The target is small ribosomal subunit protein uS17, an RNA-binding component of the ribosome. The site of interest spans several strands and neighbouring loops, mixing hydrophobic and charged side chains.

Target sequence: MTDKIRTLQGRVVSDKMEKSIVVAIERFVKHPIYGKFIKRTTKLHVHDENNECGIGDVVEIRECRPLSKTKSWTLVRVVEKAVL

The starting design is a helical minibinder of 94 residues: SESARKMRLLRRRFMGQVRFVLKNPRAVLKRYKDGRALIEMARLVRARMRRAKTEEEKDDVFLDYSISFEERMRELRPSLPPDLKAALEREMAQ

Here is the predicted structure of the unmutated complex.
């Protein structure tokens, strides 16, 4: 298998909807005025077909065909379950 | 809410790691090749947390840094002697 799907890693911040989670993705972005890199998050709506995820879990996600206007990401795997 | 409570617990444990780094900068520099970057990140987190006015803003700071910071902590932890590992655990419990 030679194809590697590009994935992002993030932390689950919402799991209130059936088969849907919100994931916060850490990003380094270049400040448009100051030119230095700053850390930001962006929140993405992610499909979780099997309802595997809970608040605080670290997950891998990938882009997929649009499932809705706001949901074009899907869960690849849970990287680390939150220990509470 | 349950979700908010879970996030605040994870954030408190994360801040314990941040405090450990800031209380032990020489130990970090001695034992970790990227120690200067880790200390700088800890200072940035503390500064942003001090400026945060709401729990939501504090959660945003946690989300911005936690995965990157925790990865570096996992790289550092094997190099720590038992007394410093115990100090780290004490900070994370606060």
């Amino acid at each position: 298998m030679t194809d590697k799907i590009r994935t992002l890693q993030g932390r689950v911040v919402s799991d209130k909807m059936e088969k849907s989670i919100v994931v916060a993705i850490e990003r380094f972005v270049k400040h448009p005025i100051y030119g230095k890199f700053i850390k930001r998050t962006t929140k993405l709506h992610v499909h979780d077909e099997n309802n595997e995820c809970g608040i605080g879990d670290v997950v891998e996600i990938r882009e997929c065909r649009p499932l809705s206007k706001t949901k074009s990401w899907t869960l690849v795997r849970v990287v680390e379950k939150a220990v509470l | 809410s349950e979700s908010a409570r879970k996030m605040r617990l994870l954030r408190r444990r994360f801040m314990g790691q941040v405090r450990f780094v800031l209380k032990n900068p020489r130990a970090v520099l001695k034992r970790y090749k990227d120690g200067r970057a880790l200390i700088e990140m800890a200072r940035l987190v503390r500064a942003r947390m001090r400026r945060a006015k709401t729990e939501e803003e504090k959660d945003d700071v946690f989300l911005d840094y936690s995965i990157s910071f925790e990865e570096r902590m996992r790289e550092l932890r094997p190099s720590l002697p038992p007394d410093l590992k115990a100090a780290l655990e004490r900070e994370m419990a606060q």

All structures here are predicted, and every verdict on binding is computed from them rather than measured. Swaps are always in the binder, and each round builds on the current lead, the best design so far.

Round 1 combines S3F, M7N, I67N and S68Y. In binder helix 1, Ser3 touches target Ile55 and Met7 touches target Val13. In helix 4, Ile67 rests against target Gly10, Arg11 and Val58, while Ser68 hydrogen-bonds to target Glu26 and Lys39. Do these swaps make a weaker binder?

Result: Yes, predicted binding is far weaker, with no reliable placement on the target. Losing hydrophobic contact and the serine's hydrogen bonds could both matter, but no single swap can be blamed.

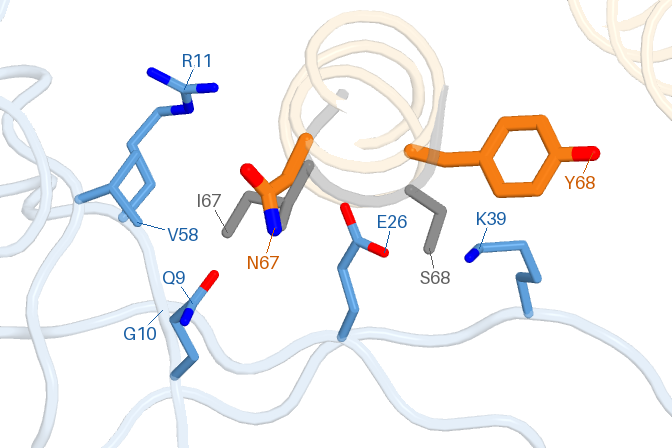
I67N and S68Y overlaid on the earlier pose, with old side chains gray, new ones orange, and target residues including Arg11, Glu26 and Val58 blue. In every panel, a dashed line is a polar contact in that particular model; the text follows the consensus of the predictions, so the two can differ.

Round 2 tries S66D in helix 4. Binder Ser66 hydrogen-bonds to target Arg11 and, through its backbone, to target Glu26. Would this variant be preferred over the current lead?

Result: No, the lead is predicted to bind far better, and the variant's position is uncertain. Aspartate might seem a good partner for arginine, but it probably brings negative charge too near target Glu26.

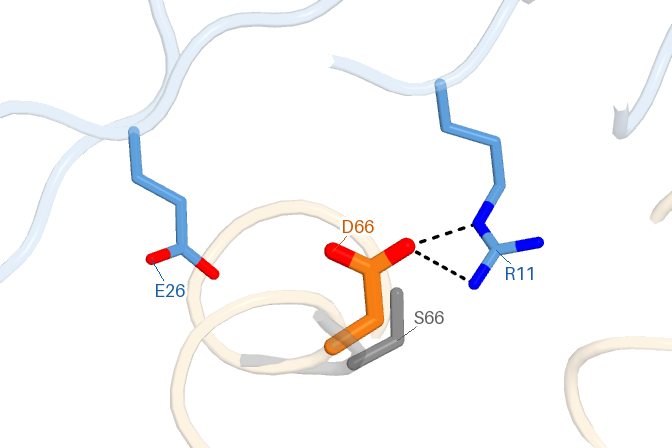
S66D beside target Arg11 and Glu26.

Round 3 pairs S3L with K6V in helix 1. Both original residues touch target Ile55, and binder Lys6 also reaches target Leu84. Should you worry that this will wreck binding?

Result: Yes, binding is predicted to worsen sharply, and no dependable complex emerges. Valine may lack lysine's reach and is less suited to a helix, though the leucine could also contribute.

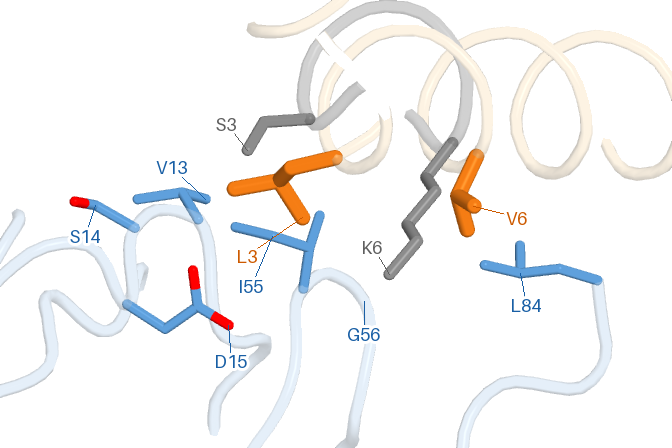
K6V and S3L overlaid on the earlier pose, near target Val13, Ile55 and Leu84.

Round 4 makes S3F and K6N, replacing the same serine and lysine beside target Ile55 and Leu84. Does this pair strengthen binding?

Result: No, modelled binding gets much weaker, without a trustworthy docking arrangement. Phenylalanine may crowd the site, or asparagine may be too short to replace lysine.

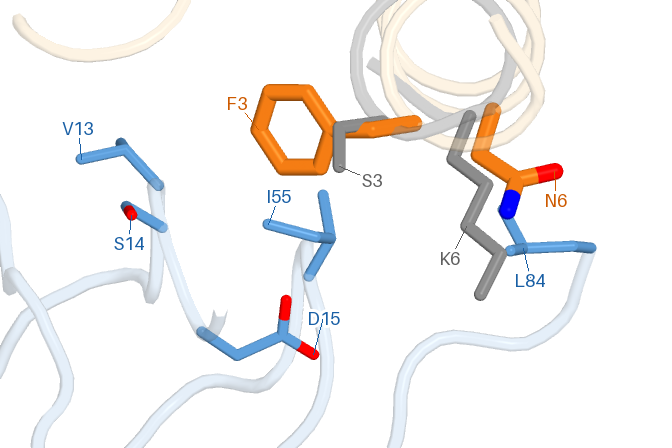
S3F and K6N overlaid on the earlier pose, near target Asp15, Ile55 and Leu84.

Round 5 introduces L10R in helix 1, where binder Leu10 nestles against target Gly56, Ala82 and Leu84. If this swap were made, would binding suffer?

Result: Yes, predicted binding suffers badly, and the binder cannot be placed with confidence. This largely nonpolar patch probably offers little to compensate for burying a charge.

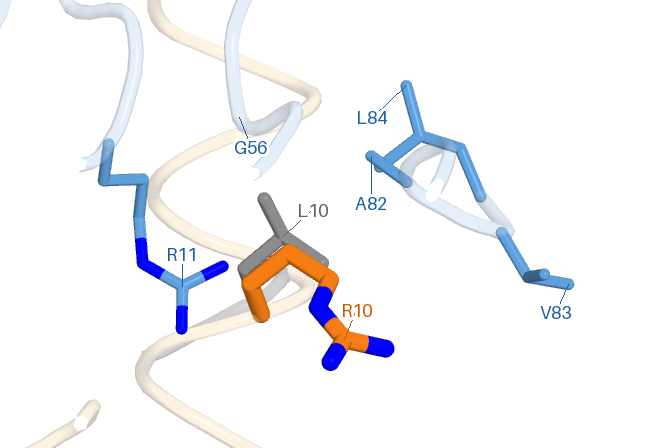
L10R overlaid on the earlier pose, facing target Gly56, Ala82 and Leu84.

Round 6 brings E57A and D64Q to helix 4. Binder Glu57 has no lasting contact with the target, while Asp64 touches target Arg40 and hydrogen-bonds to target Thr41. Is the variant a weaker binder?

Result: No, predicted binding is about the same, so the starting design remains the lead. Binder Gln64 only grazes target Glu26, Phe28, Lys39 and Thr41, and binder Ser68 loses its bond to target Lys39. Binder Arg48 no longer sits near target Arg40, so reduced repulsion may offset the lost bonds.

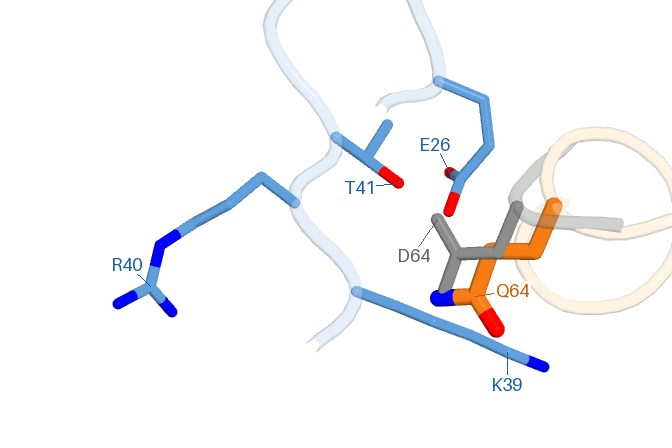
D64Q among target Glu26, Lys39, Arg40 and Thr41.

Round 7 combines L10Q with Y32S in a loop, V45I in helix 3 and R72A in helix 4. Of these binder residues, only Leu10 consistently meets the target, at its Gly56, Ala82 and Leu84. Would this variant be the better choice?

Result: No, the current lead is expected to bind far better, and the variant has no clear binding mode. Another polar replacement for binder Leu10 is a plausible cause, although the other swaps could disturb the fold.

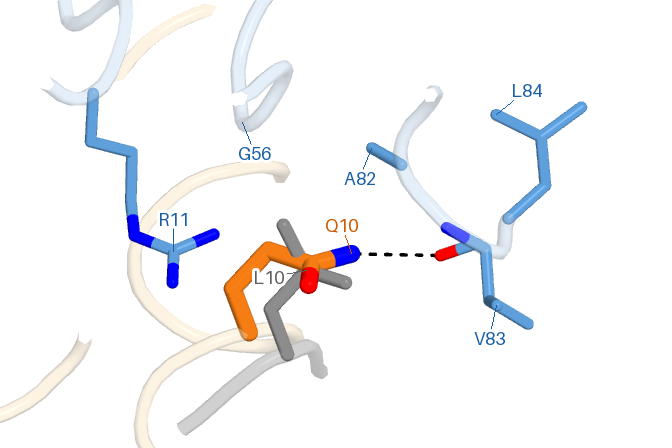
L10Q near target Gly56, Ala82 and Leu84.

Round 8 pairs D64Q with E71K in helix 4. Binder Asp64 contacts target Arg40 and Thr41, whereas binder Glu71 has no regular partner there. Is there reason to fear for binding?

Result: No, binding is predicted to improve, and both swaps enter the current lead. Binder Gln64 leans against target Lys39, while binder Lys71 makes no persistent contact. Binder Arg48 again ends up away from target Arg40, and binder Ser68 loses hydrogen bonds to target Glu26 and Lys39. The contacts do not explain why this pair fares better than that of round 6.

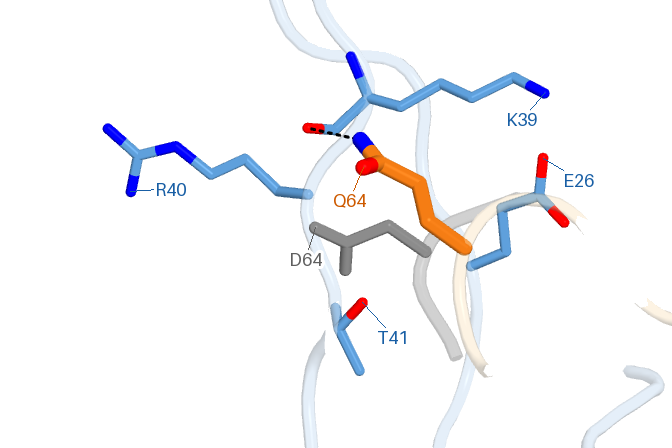
D64Q with target Glu26, Lys39, Arg40 and Thr41.

Round 9 tries I67V. In the current lead, binder Ile67 lies against target Gly10 and Val58. Does removing one carbon strengthen binding?

Result: Yes, computed binding is stronger, and I67V is carried forward. Valine keeps those contacts, and the backbones of binder Val67 and Ser66 gain hydrogen bonds to target Glu26. Binder Gln64 adds a backbone bond to target Lys39 and contact with target Thr41. The smaller side chain may let helix 4 settle closer to the strands.

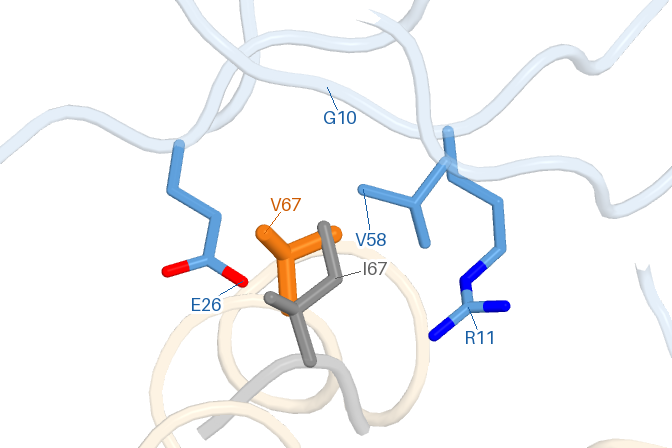
I67V beside target Gly10, Arg11, Glu26 and Val58.

Round 10 makes K6W, putting a large aromatic group where binder Lys6 touches target Ile55 and Leu84. Would binding suffer?

Result: Yes, predicted binding falls steeply, with no convincing bound arrangement. Although the neighbours are hydrophobic, a rigid ring system may not fit where a flexible chain does.

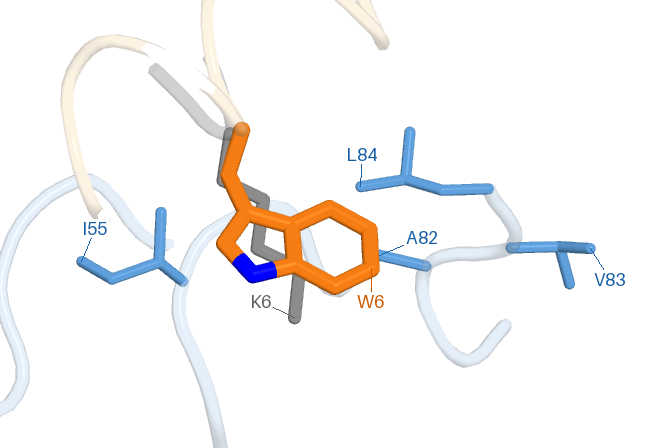
K6W overlaid on the earlier pose, near target Ile55, Ala82 and Leu84.

Round 11 tests K6N alone, shortening the binder side chain that touches target Ile55 and Leu84. Does this make a weaker binder?

Result: Yes, a far weaker one in the prediction. Binder Asn6 retains target Leu84 but loses Ile55, and binder Gln64 loses contact with target Thr41. Together with round 10, this suggests that the position needs both length and slenderness.

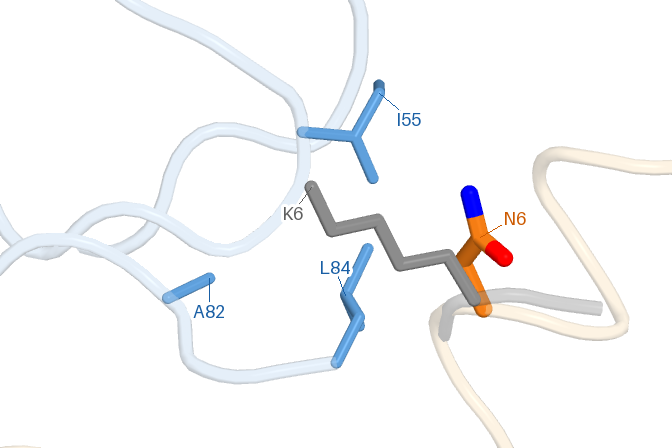
K6N near target Ile55, Ala82 and Leu84.

Round 12 combines S3D, L9I, V67L and S68N. Binder Ser3 and Leu9 touch target Ile55 and Leu84, respectively. Binder Val67 meets target Gly10 and Val58 and, like binder Ser68, hydrogen-bonds to target Glu26. Would this variant be preferred?

Result: No, the current lead is predicted to bind much better. Binder Asp3 sits near the like-charged target Asp15, while binder Ile9 keeps its contact. Binder Leu67 and Asn68 lose the bonds to target Glu26, as does binder Ser66. Charge repulsion and a poorly seated helix 4 may both contribute.

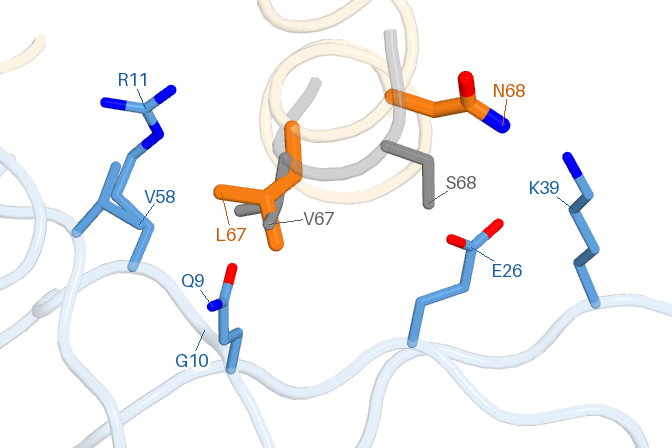
V67L and S68N near target Gly10, Glu26, Lys39 and Val58.

Round 13 pairs L10A with F62Y. Binder Leu10 covers target Gly56, Ala82 and Leu84, and Phe62 in helix 4 lies against target Arg11. Should these swaps worry you?

Result: Yes, binding is predicted to be far worse, and the complex is poorly defined. Alanine probably leaves the nonpolar patch underfilled, though the effect of tyrosine's hydroxyl cannot be separated out.

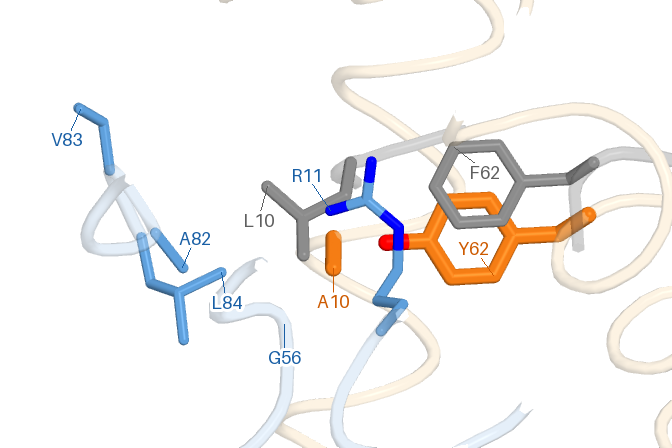
L10A and F62Y with target Arg11, Gly56, Ala82 and Leu84.

Round 14 makes R48Q in helix 3 and D60E in helix 4. Neither binder residue holds a stable target contact in the current lead. Does the pair strengthen binding?

Result: Yes, modelled binding strengthens, and both swaps are kept. Binder Glu60 hydrogen-bonds to target Thr41, while binder Gln48 stays unengaged. Glutamate's extra reach may help, as may removing a positive charge near a basic stretch of the target.

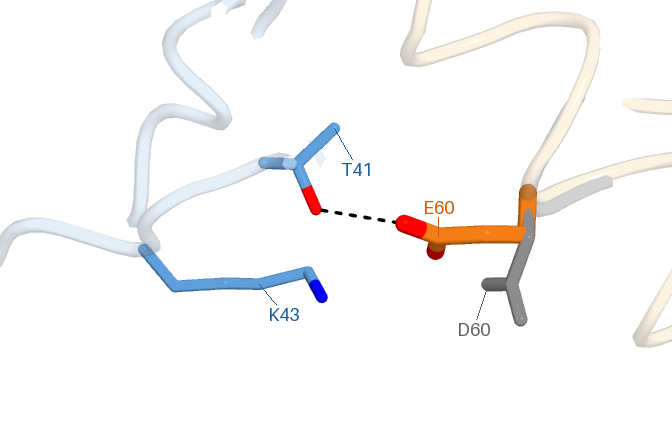
D60E beside target Thr41 and Lys43.

Round 15 combines L9A, M41D, P78A and K85R, in helices 1, 3, 4 and 5. Only binder Leu9 has a consistent partner, target Leu84. If these swaps were made, would binding suffer?

Result: No, predicted binding improves, and all four join the current lead. Binder Ala9 still touches target Leu84, and the others gain no lasting contacts. Replacing proline might steady helix 4, but the contacts at these positions do not explain the gain.

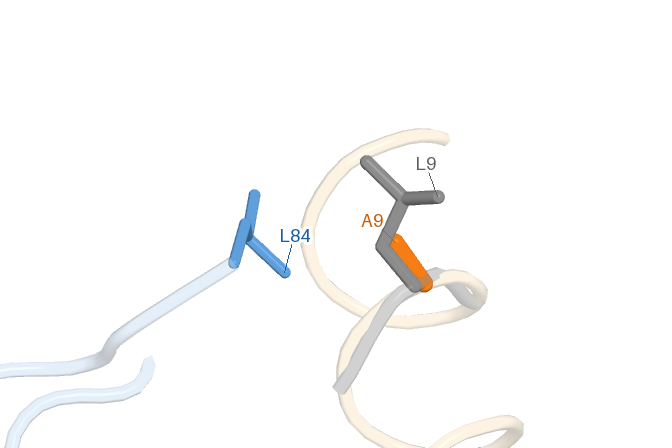
L9A next to target Leu84.

Round 16 tries F62Q, removing the binder ring that rests on target Arg11. Does this weaken the binder?

Result: Yes, computed binding is far weaker. Binder Gln62 finds no stable partner, and hydrogen bonds to target Ile55 and Lys39 disappear. Binder Arg13 now touches target Val83, while binder Arg72 nears the like-charged target Lys39. The ring's flat face against arginine probably helps position the whole binder.

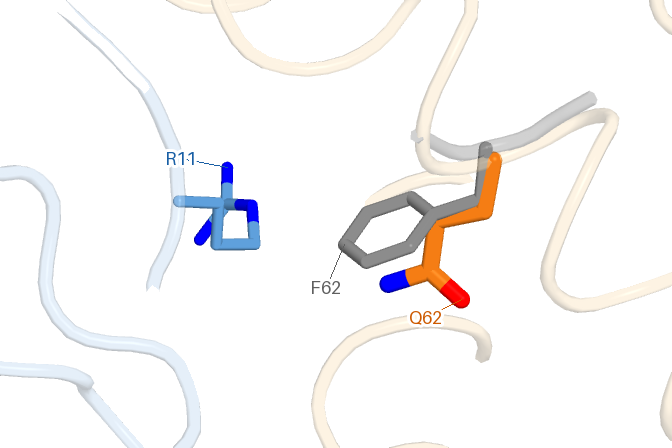
F62Q next to target Arg11.

Round 17 pairs E60H with E70W in helix 4. Binder Glu60 hydrogen-bonds to target Thr41 and by now forms a salt bridge with target Lys43, while binder Glu70 pairs with target Arg11. Would this variant engage the target better?

Result: No, the prediction strongly favors the current lead. Binder His60 merely brushes target Thr41, and binder Trp70 meets target Val79 and hydrogen-bonds to target Glu80. These new contacts apparently cannot make up for the lost salt bridges.

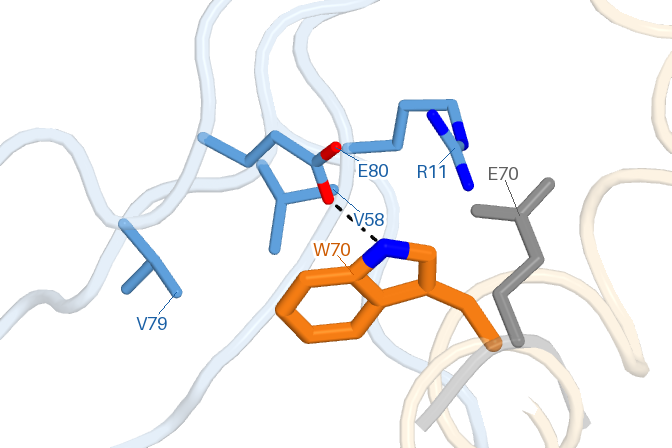
E70W among target Arg11, Val58, Val79 and Glu80.

Round 18 makes K6R and Y65R. Binder Lys6 now hydrogen-bonds to the backbone of target Ile55, and Tyr65 in helix 4 rests against target Lys39. Should you be concerned about binding?

Result: Yes, it is predicted to worsen greatly. Binder Arg6 keeps the hydrogen bond and touches target Ile55 and Leu84, but binder Arg65 puts positive charge beside target Lys39. Binder Glu60 loses its salt bridge, and binder Gln64 its backbone bond to target Lys39. Repulsion is a likely explanation, though neither swap is tested alone.

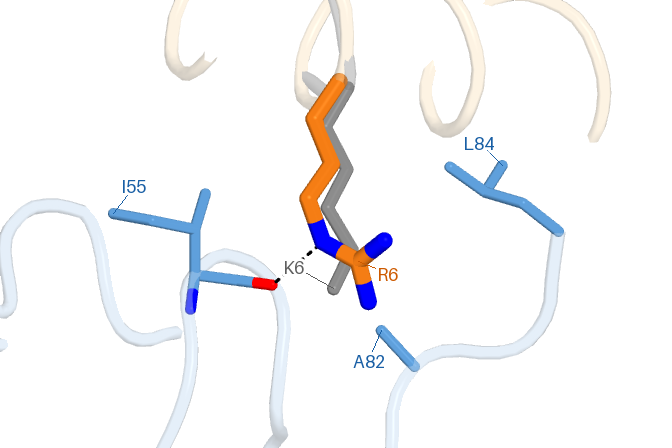
K6R near target Ile55, Ala82 and Leu84.

The best design is the lead from round 15, predicted to bind far better than the start and with a confidently modelled interface. It carries L9A, M41D, R48Q, D60E, D64Q, I67V, E71K, P78A and K85R.

Final sequence: SESARKMRALRRRFMGQVRFVLKNPRAVLKRYKDGRALIEDARLVRAQMRRAKTEEEKDEVFLQYSVSFEKRMRELRASLPPDLRAALEREMAQ

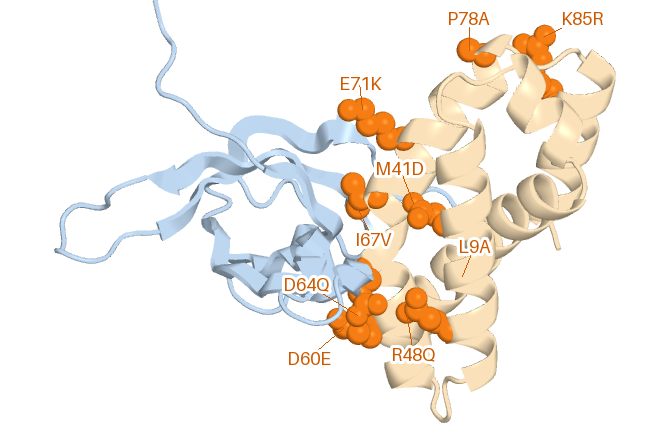
The final complex, with the target pale blue, the binder pale orange and side chains that differ from the start as orange spheres.

What does this target want from a binder? In helix 1, the predictions favor leucine at position 10 against target Gly56, Ala82 and Leu84, and a long, flexible lysine at position 6 reaching target Ile55. Alanine suffices at position 9. Serine is the safer choice at position 3, though its replacements are only tested alongside other swaps.

In helix 4, they favor binder Phe62, Leu63, Ser66 and Glu70 around target Arg11, supplying an aromatic face, hydrophobic contact, a hydrogen bond and an opposite charge. A compact valine at position 67, flanked by serines, suits target Gly10, Val58 and Glu26. The favored design also sets binder Glu60 against target Thr41 and Lys43, neutral Gln64 and Tyr65 against target Lys39, and Arg74 against target Glu80.

The predictions argue against charge at binder position 10, short or bulky aromatic residues at 6, aspartate at 66 and loss of the ring at 62. With less certainty, since the swaps come in groups, they also discourage shrinking position 10, enlarging 67 or 68, removing the glutamates at 60 and 70, and placing like charges beside target Asp15 or Lys39.